Biochemist: The target is a bacterial toxin with this sequence: MIEYEWDEAKRLSNLADHKLDFVDAWRVYEATDKVTHKSLYPHEERWVDLAEVEAVVLLLVYTMRGEAVRCISFRRAKRGRERNLYDGQDG

The binder is a nanobody, which starts as: EVQLVESGGGLVQPGGSLTLSCAASGFSISNAVMAWYRQAPGKKRELVAGIRFDGIAFYADSVKGRFTISRDNAKNSVYLQMNSLRAEDTAVYYCAAFDADFSRGTMTSYWGQGTLVTVSS

The two are predicted to dock like this:
């Protein structure tokens, strides 16, 4: 069992901006084929997971709040650099 | 107490059909994303199908065109119609719910105990 959390205003803005809902973040975070990278933010550990969902590579930015996954951003991986992070990893 | 109870599993021949049911109690599925997972012996659990609270369904590539997920909010239940079954579909099938609380900005997962589907040649 995994718990997710978010700021509701950020969920709504993420949905409006990216057409992806934090309610569906489990599709990336719990994907068996995901690729995980640590983000270099100076004041908190943030993680970036990439996974293919319905033929589209999605990118989830999150931090851990205790055992909970706190969703920060959920969007399509940009062409070039971000897609290469997913494609350039074995597995 | 929240419960998800799967039923409808059994033994079926290749090419056959089964319908799985998942009855929820202790919460309303109206705001939940409902999903079916499966786990074959010695393998990792995998997503089979999901259906959002707005009725949009999605499927693993391995089952597209053969399986259909549906929800009946009035009966607080979710179904998986499985057609054209193959030996590789043999697994324990689990119902899952991802129940959102938008006022708190949280989501909690719930899991059933599973129902066995065996496709024997």
């Amino acid at each position: 069992m995994i718990e997710y959390e978010w700021d509701e205003a950020k969920r709504l803005s993420n949905l409006a901006d990216h057409k992806l809902d934090f309610v569906d973040a489990w599709r990336v975070y719990e994907a068996t084929d995901k690729v995980t990278h640590k983000s270099l933010y100076p004041h908190e550990e943030r993680w970036v997971d990439l996974a293919e969902v319905e033929a589209v590579v999605l990118l989830l930015v999150y931090t851990m709040r205790g055992e909970a996954v706190r969703c920060i951003s959920f969007r399509r991986a940009k062409r070039g650099r971000e897609r290469n992070l997913y494609d350039g990893q074995d597995g | 107490e929240v419960q998800l109870v799967e039923s409808g599993g059994g033994l079926v021949q290749p090419g056959g059909s089964l319908t799985l049911s998942c009855a929820a109690s202790g919460f309303s599925i109206s705001n939940a994303v409902m999903a079916w997972y499966r786990q074959a012996p010695g393998k990792k659990r995998e997503l089979v199908a999901g259906i959002r609270f707005d009725g949009i369904a999605f499927y693993a590539d391995s089952v597209k065109g053969r399986f259909t997920i549906s929800r009946d909010n009035a009966k607080n239940s979710v179904y998986l119609q499985m057609n054209s079954l193959r030996a590789e579909d043999t697994a324990v099938y689990y119902c899952a719910a991802f129940d959102a609380d938008f006022s708190r900005g949280t989501m909690t997962s719930y899991w059933g105990q599973g129902t066995l589907v065996t496709v024997s040649s």

Where do they meet?

Structural biologist: Every structure and outcome here is computed, and none rests on a binding measurement. Numbering runs sequentially along each chain, without an antibody scheme.

The target's W26 is surrounded by the binder's V33, Y37, L47, F58, F98 and M107, and the target's V23 meets the binder's F53, F102 and M107. The binder's CDR3 loop hydrogen-bonds to the backbone of a target strand at I2, Y4 and W6, while R52 in CDR2 forms salt bridges with the target's D21 and D24.

Biochemist: What does the binder replacement S109F do?

Structural biologist: It comes out about level with the start, which remains the running best. In CDR3, S109 hydrogen-bonds to the backbone of the target's I2. Phenylalanine has no hydroxyl to offer and only grazes the target's M1, so that bond seems dispensable here.

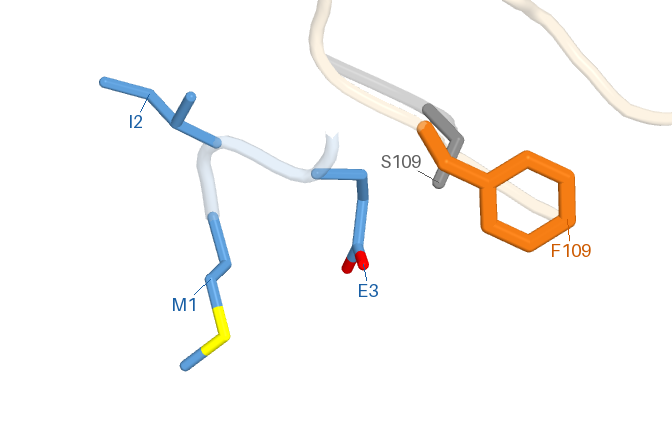
S109F near target M1, I2 and E3, with the old side chain gray, the new one orange and target residues blue. The close-ups each come from a single predicted structure, whose polar contacts are dashed; the text follows the consensus of the predictions, so the two can differ.

Biochemist: And F102H, also in CDR3?

Structural biologist: That is far inferior by the score. F102 lies against the target's V23 and the helix residues E8 and R11. With histidine, the binder cannot be placed reliably, so there are no new contacts to read. A smaller, more polar ring may cover this surface poorly.

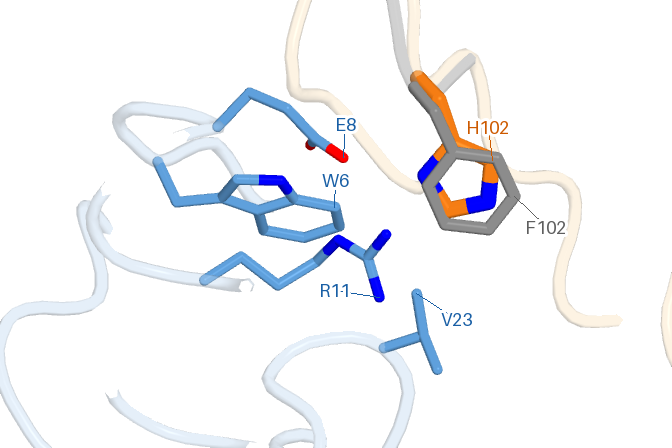
F102H with target W6, E8, R11 and V23.

Biochemist: How do A100I and T106R fare together?

Structural biologist: The pair is superior by the score and becomes the running best. Both old CDR3 residues only skim the target, A100 at V23 and T106 along Y4, E5 and W6. Now I100 rests against the target's hydrophobic W6 and V23, and R106 forms a salt bridge with its E5, although the binder's R52 loses its bridge to D21. Both new side chains suit their neighbours, but this step cannot divide the credit.

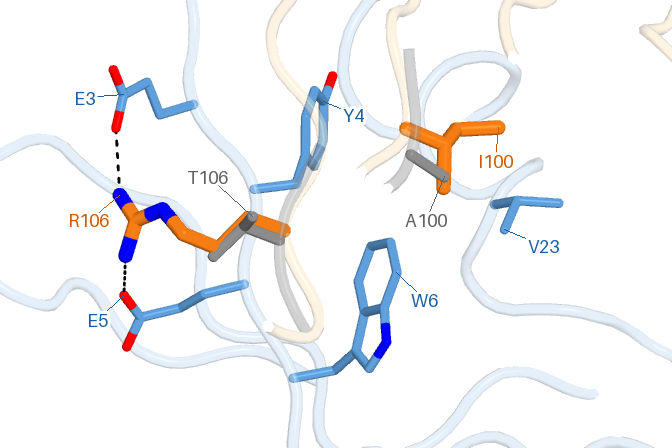
A100I and T106R with target E3, Y4, E5, W6 and V23.

Biochemist: What happens with M107R?

Structural biologist: By the score it is far inferior to the running best. M107 reaches from CDR3 in among the target's Y4, W6, V23 and W26. Arginine keeps the contacts with Y4 and W6, including the backbone bond to Y4, and adds a salt bridge to the target's E30, but leaves V23 and W26.

The binder's V33 and F98 also lose W26, and its K44 loses the target's T32. Gains elsewhere, including R52's restored bridge, do not compensate. A charge probably disrupts this hydrophobic cluster.

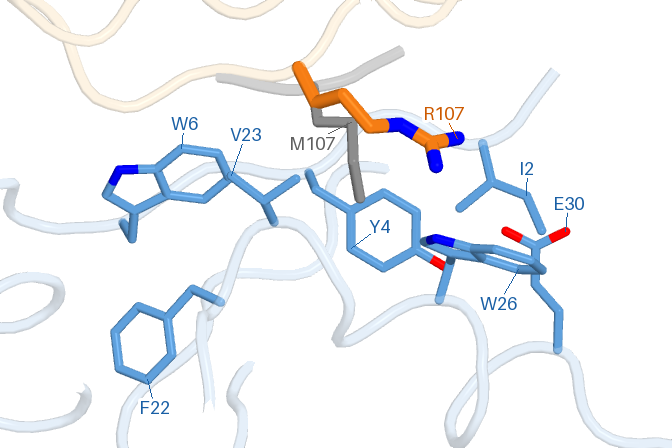
M107R among target Y4, W6, V23, W26 and E30.

Biochemist: What about S109T?

Structural biologist: The score is essentially unchanged, so serine stays. In the running best, S109 bonds to the backbone of the target's I2 through both its own backbone and its side chain. Threonine does the same, and its extra methyl adds nothing evident.

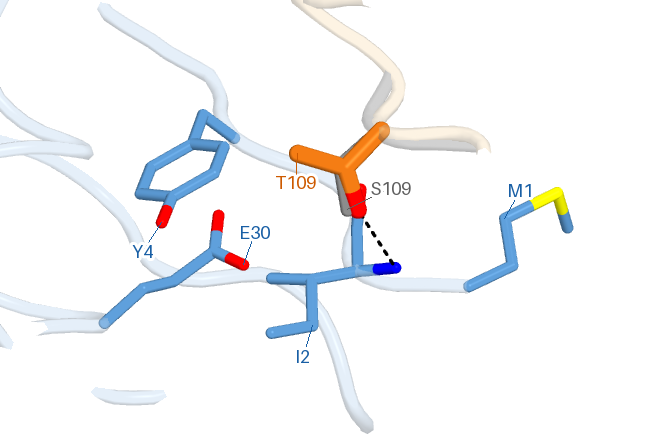
S109T beside target M1, I2, Y4 and E30.

Biochemist: How does R106N compare?

Structural biologist: It is far inferior by the score, and arginine is kept. Asparagine is short and neutral, so it cannot reproduce the salt bridge to the target's E5. That suggests the charge pair matters, though the variant gives no dependable binding geometry to confirm the reason.

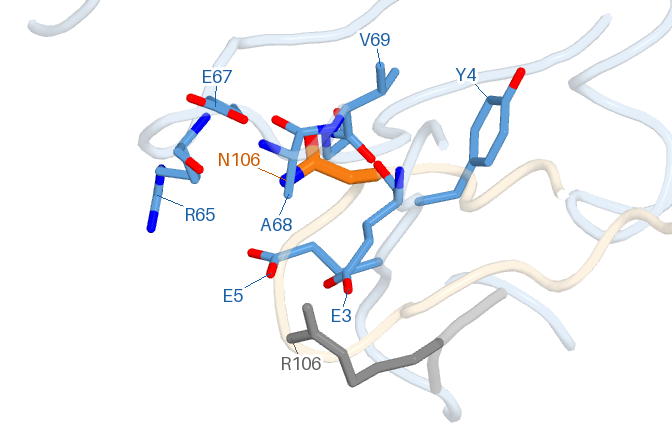
R106N laid onto the earlier design's pose, with target residues including E3, Y4, E5 and R70.

Biochemist: Over in CDR1, what does V33I do?

Structural biologist: This replacement is superior by the score and is carried forward. Valine contacts the target's W26, whereas isoleucine, one carbon larger, reaches V23 as well. It plausibly fills spare room over the hydrophobic patch.

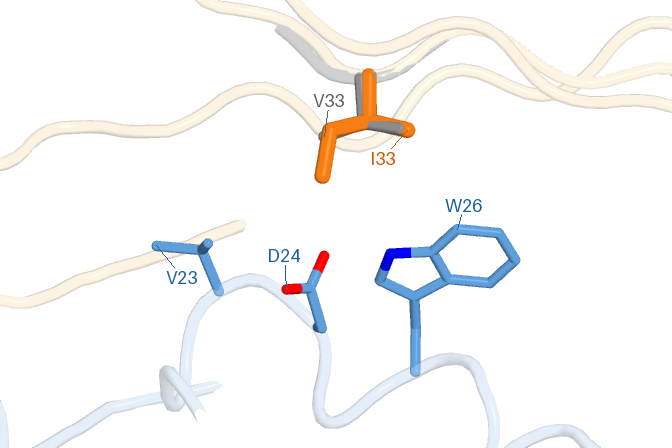
V33I facing target V23, D24 and W26.

Biochemist: And F58Y combined with M107L?

Structural biologist: Together they are inferior by the score, and neither is kept. In CDR2, Y58 lies against the target's W26 and R27 just as phenylalanine does. L107 retains the backbone bond to the target's Y4 and the contacts with Y4, W6 and V23, but misses W26. Leucine's shorter reach is a possible cause, although a cost from the new hydroxyl at 58 cannot be excluded.

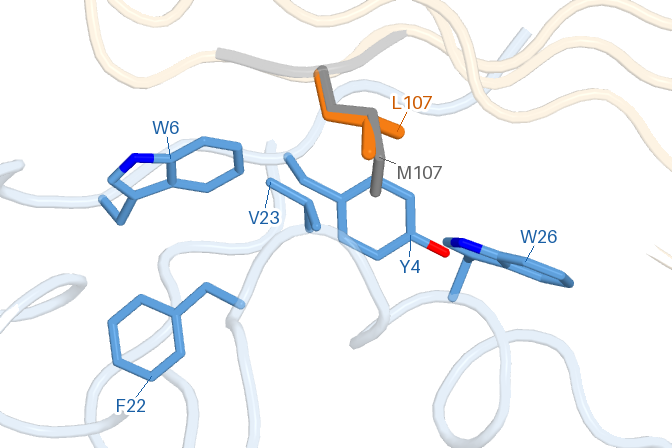
M107L among target Y4, W6, F22, V23 and W26.

Biochemist: Where does F102D land?

Structural biologist: Far inferior by the score. Aspartate makes a salt bridge with the target's R11, but sits near the like charge of E8 and gives up the ring's contact with V23. The binder's F53 also comes away from V23, and its I100 from the target's W6. Taken with the histidine result, this suggests that the position needs hydrophobic surface, despite its charged neighbours.

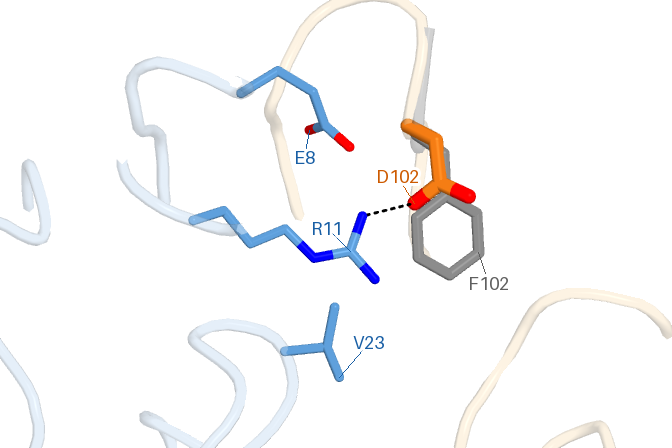
F102D with target E8, R11 and V23.

Biochemist: What if I100Y accompanies F102D?

Structural biologist: That variant is also far inferior by the score to the running best. There, I100 covers the target's W6 and V23, and F102 its R11 and V23. With both replaced, the prediction settles on no trustworthy arrangement. Since F102D does badly alone, this says little about tyrosine at 100.

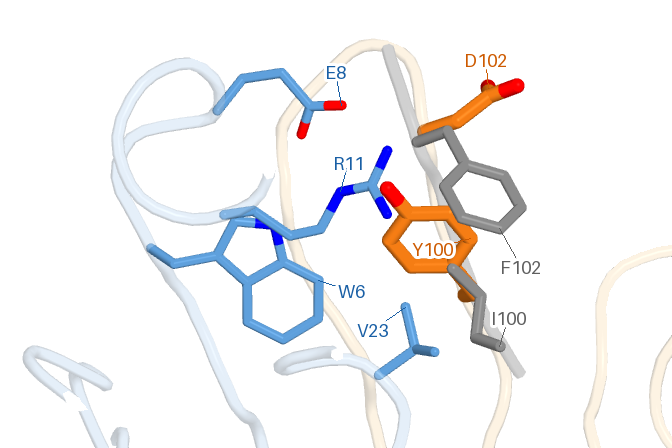
I100Y and F102D with target W6, E8, R11 and V23.

Biochemist: What comes of F98Y?

Structural biologist: It is far superior by the score and gives a new running best. This CDR3 ring keeps its place against the target's W26, and now also contacts and hydrogen-bonds to E30 in the target's helix. The added hydroxyl probably helps because it finds a polar partner without sacrificing the aromatic contact.

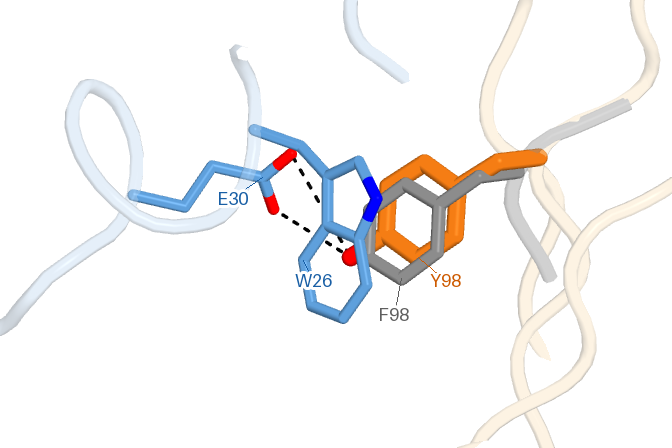
F98Y beside target W26 and E30.

Biochemist: And T108Y?

Structural biologist: That step is inferior by the score, so threonine remains. T108, in CDR3, leans on the target's M1, while tyrosine lies against E3 instead. A bulky ring may fit poorly beside the strand, but the contacts give no clear explanation.

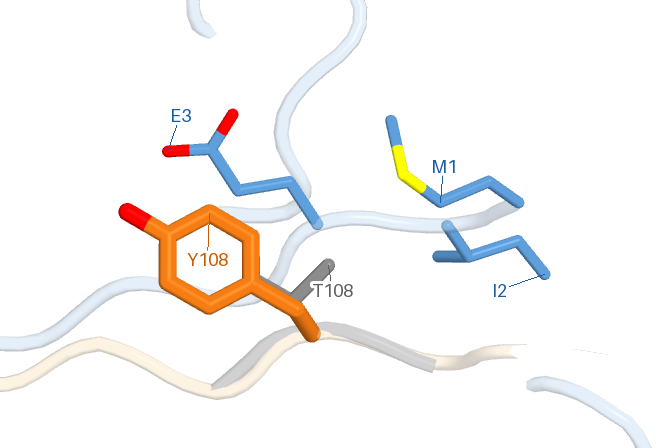
T108Y along target M1, I2 and E3.

Biochemist: How does Y98G fare?

Structural biologist: By the score, it is far inferior. Glycine makes no lasting contact, where tyrosine engages the target's W26 and E30. The binder's framework contact with W26 shifts from L47 to Y37, and its S109 picks up a hydrogen bond to E30. Apparently neither makes up for the missing ring and hydroxyl.

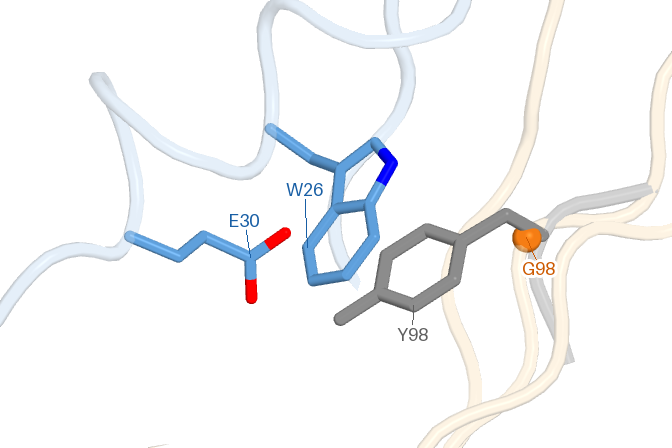
Y98G beside target W26 and E30.

Biochemist: What does I33F do?

Structural biologist: It is inferior by the score, and isoleucine stays. Phenylalanine still meets the target's V23 and W26 and adds D24, while the binder's T108 gains contact and a hydrogen bond with the target's E3. Those gains do not explain the decline. Perhaps the ring is too large for a space that suits isoleucine.

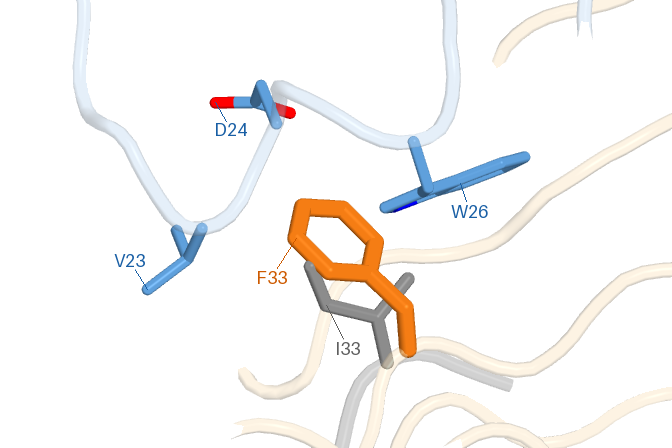
I33F facing target V23, D24 and W26.

Biochemist: What about T108S?

Structural biologist: It roughly ties with the running best and is not adopted. Serine gives up threonine's contact with the target's M1 and hydrogen-bonds to E3. Either small hydroxyl side chain seems acceptable here.

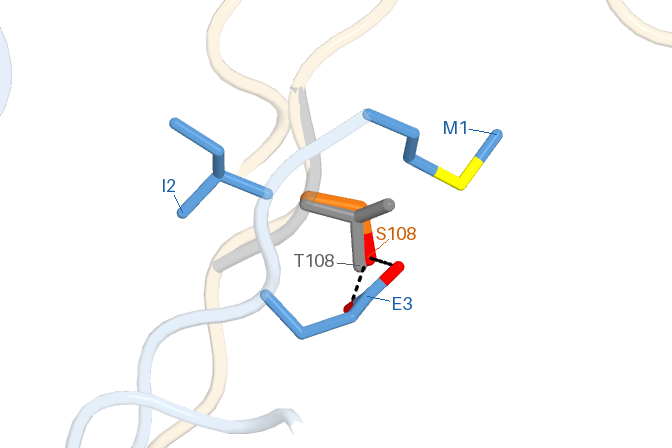
T108S along target M1, I2 and E3.

Biochemist: And S109N?

Structural biologist: The score hardly moves, so serine is retained. Asparagine preserves the bonds to the target's I2 backbone, adds contact with M1 and I2, and hydrogen-bonds to E30. The extra contacts bring no evident benefit, in keeping with this position's tolerance of phenylalanine and threonine.

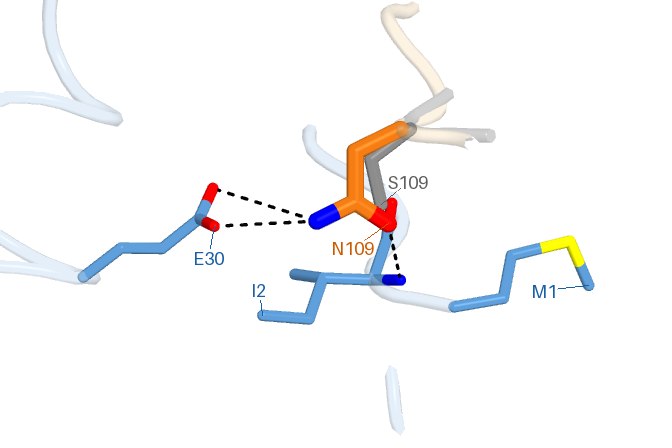
S109N with target M1, I2 and E30.

Biochemist: How does M107V compare?

Structural biologist: Valine is inferior by the score. It holds the backbone bond to the target's Y4 and still meets Y4, W6 and V23, but falls short of W26. The binder's F53 and I100 also lose the target's V23 and W6, respectively. Arginine, leucine and valine all lose W26, which suggests that methionine's long, flexible, nonpolar chain is what spans this pocket.

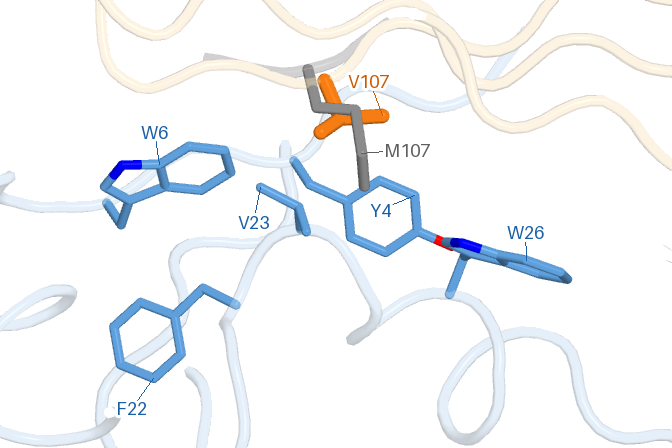
M107V among target Y4, W6, F22, V23 and W26.

Biochemist: What happens with G105L?

Structural biologist: The result is inferior by the score, so glycine stays. G105 in CDR3 pairs its backbone with that of the target's W6. Leucine touches W6 and E8 but loses that hydrogen bond, and the binder's F102 comes off the target's R11 and V23. Glycine may permit a close approach or loop shape that leucine prevents.

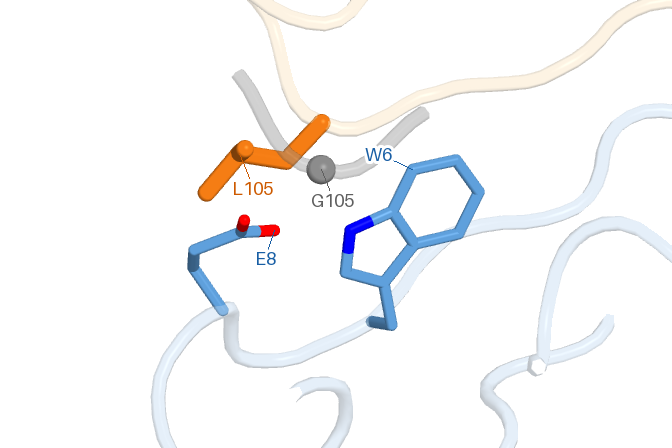
G105L near target W6 and E8.

Biochemist: Which design is best overall?

Structural biologist: The one carrying V33I, F98Y, A100I and T106R. It is far superior to the start by the score, and its interface is predicted with confidence. Its sequence is: EVQLVESGGGLVQPGGSLTLSCAASGFSISNAIMAWYRQAPGKKRELVAGIRFDGIAFYADSVKGRFTISRDNAKNSVYLQMNSLRAEDTAVYYCAAYDIDFSRGRMTSYWGQGTLVTVSS

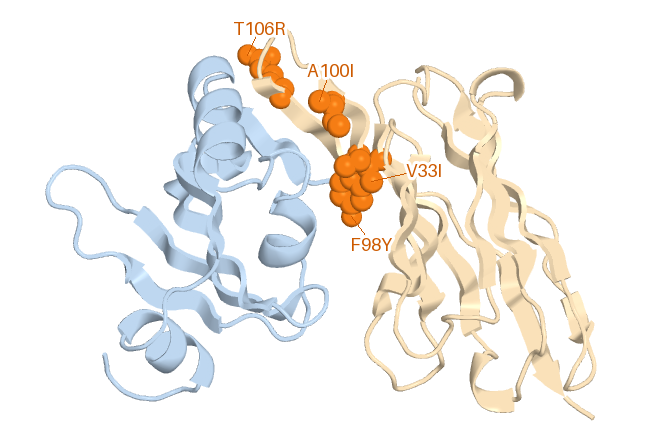
The whole final complex, with the target pale blue, the binder pale orange and side chains that differ from the start as orange spheres.

Biochemist: So what does this target want from a binder?

Structural biologist: The predictions favor close hydrophobic coverage of the target's W6, V23 and W26. On the binder, that means isoleucine at 33, phenylalanine at 102, methionine at 107 and tyrosine at 98, whose hydroxyl also reaches the target's E30. They favor I100 and R106 as a pair, with separate support for arginine, although its bridge to the target's E5 is not among the final model's contacts. They also favor keeping CDR3's backbone paired with the target strand, with glycine at 105 and a small residue at 108, while 109 is permissive.

For predicted binding, avoid polar or charged replacements at 102, a charge or a shorter side chain at 107, loss of the ring at 98, and excess bulk at 33, 105 or 108. In these models, a new salt bridge does not repay lost hydrophobic contact around the target's V23 and W26.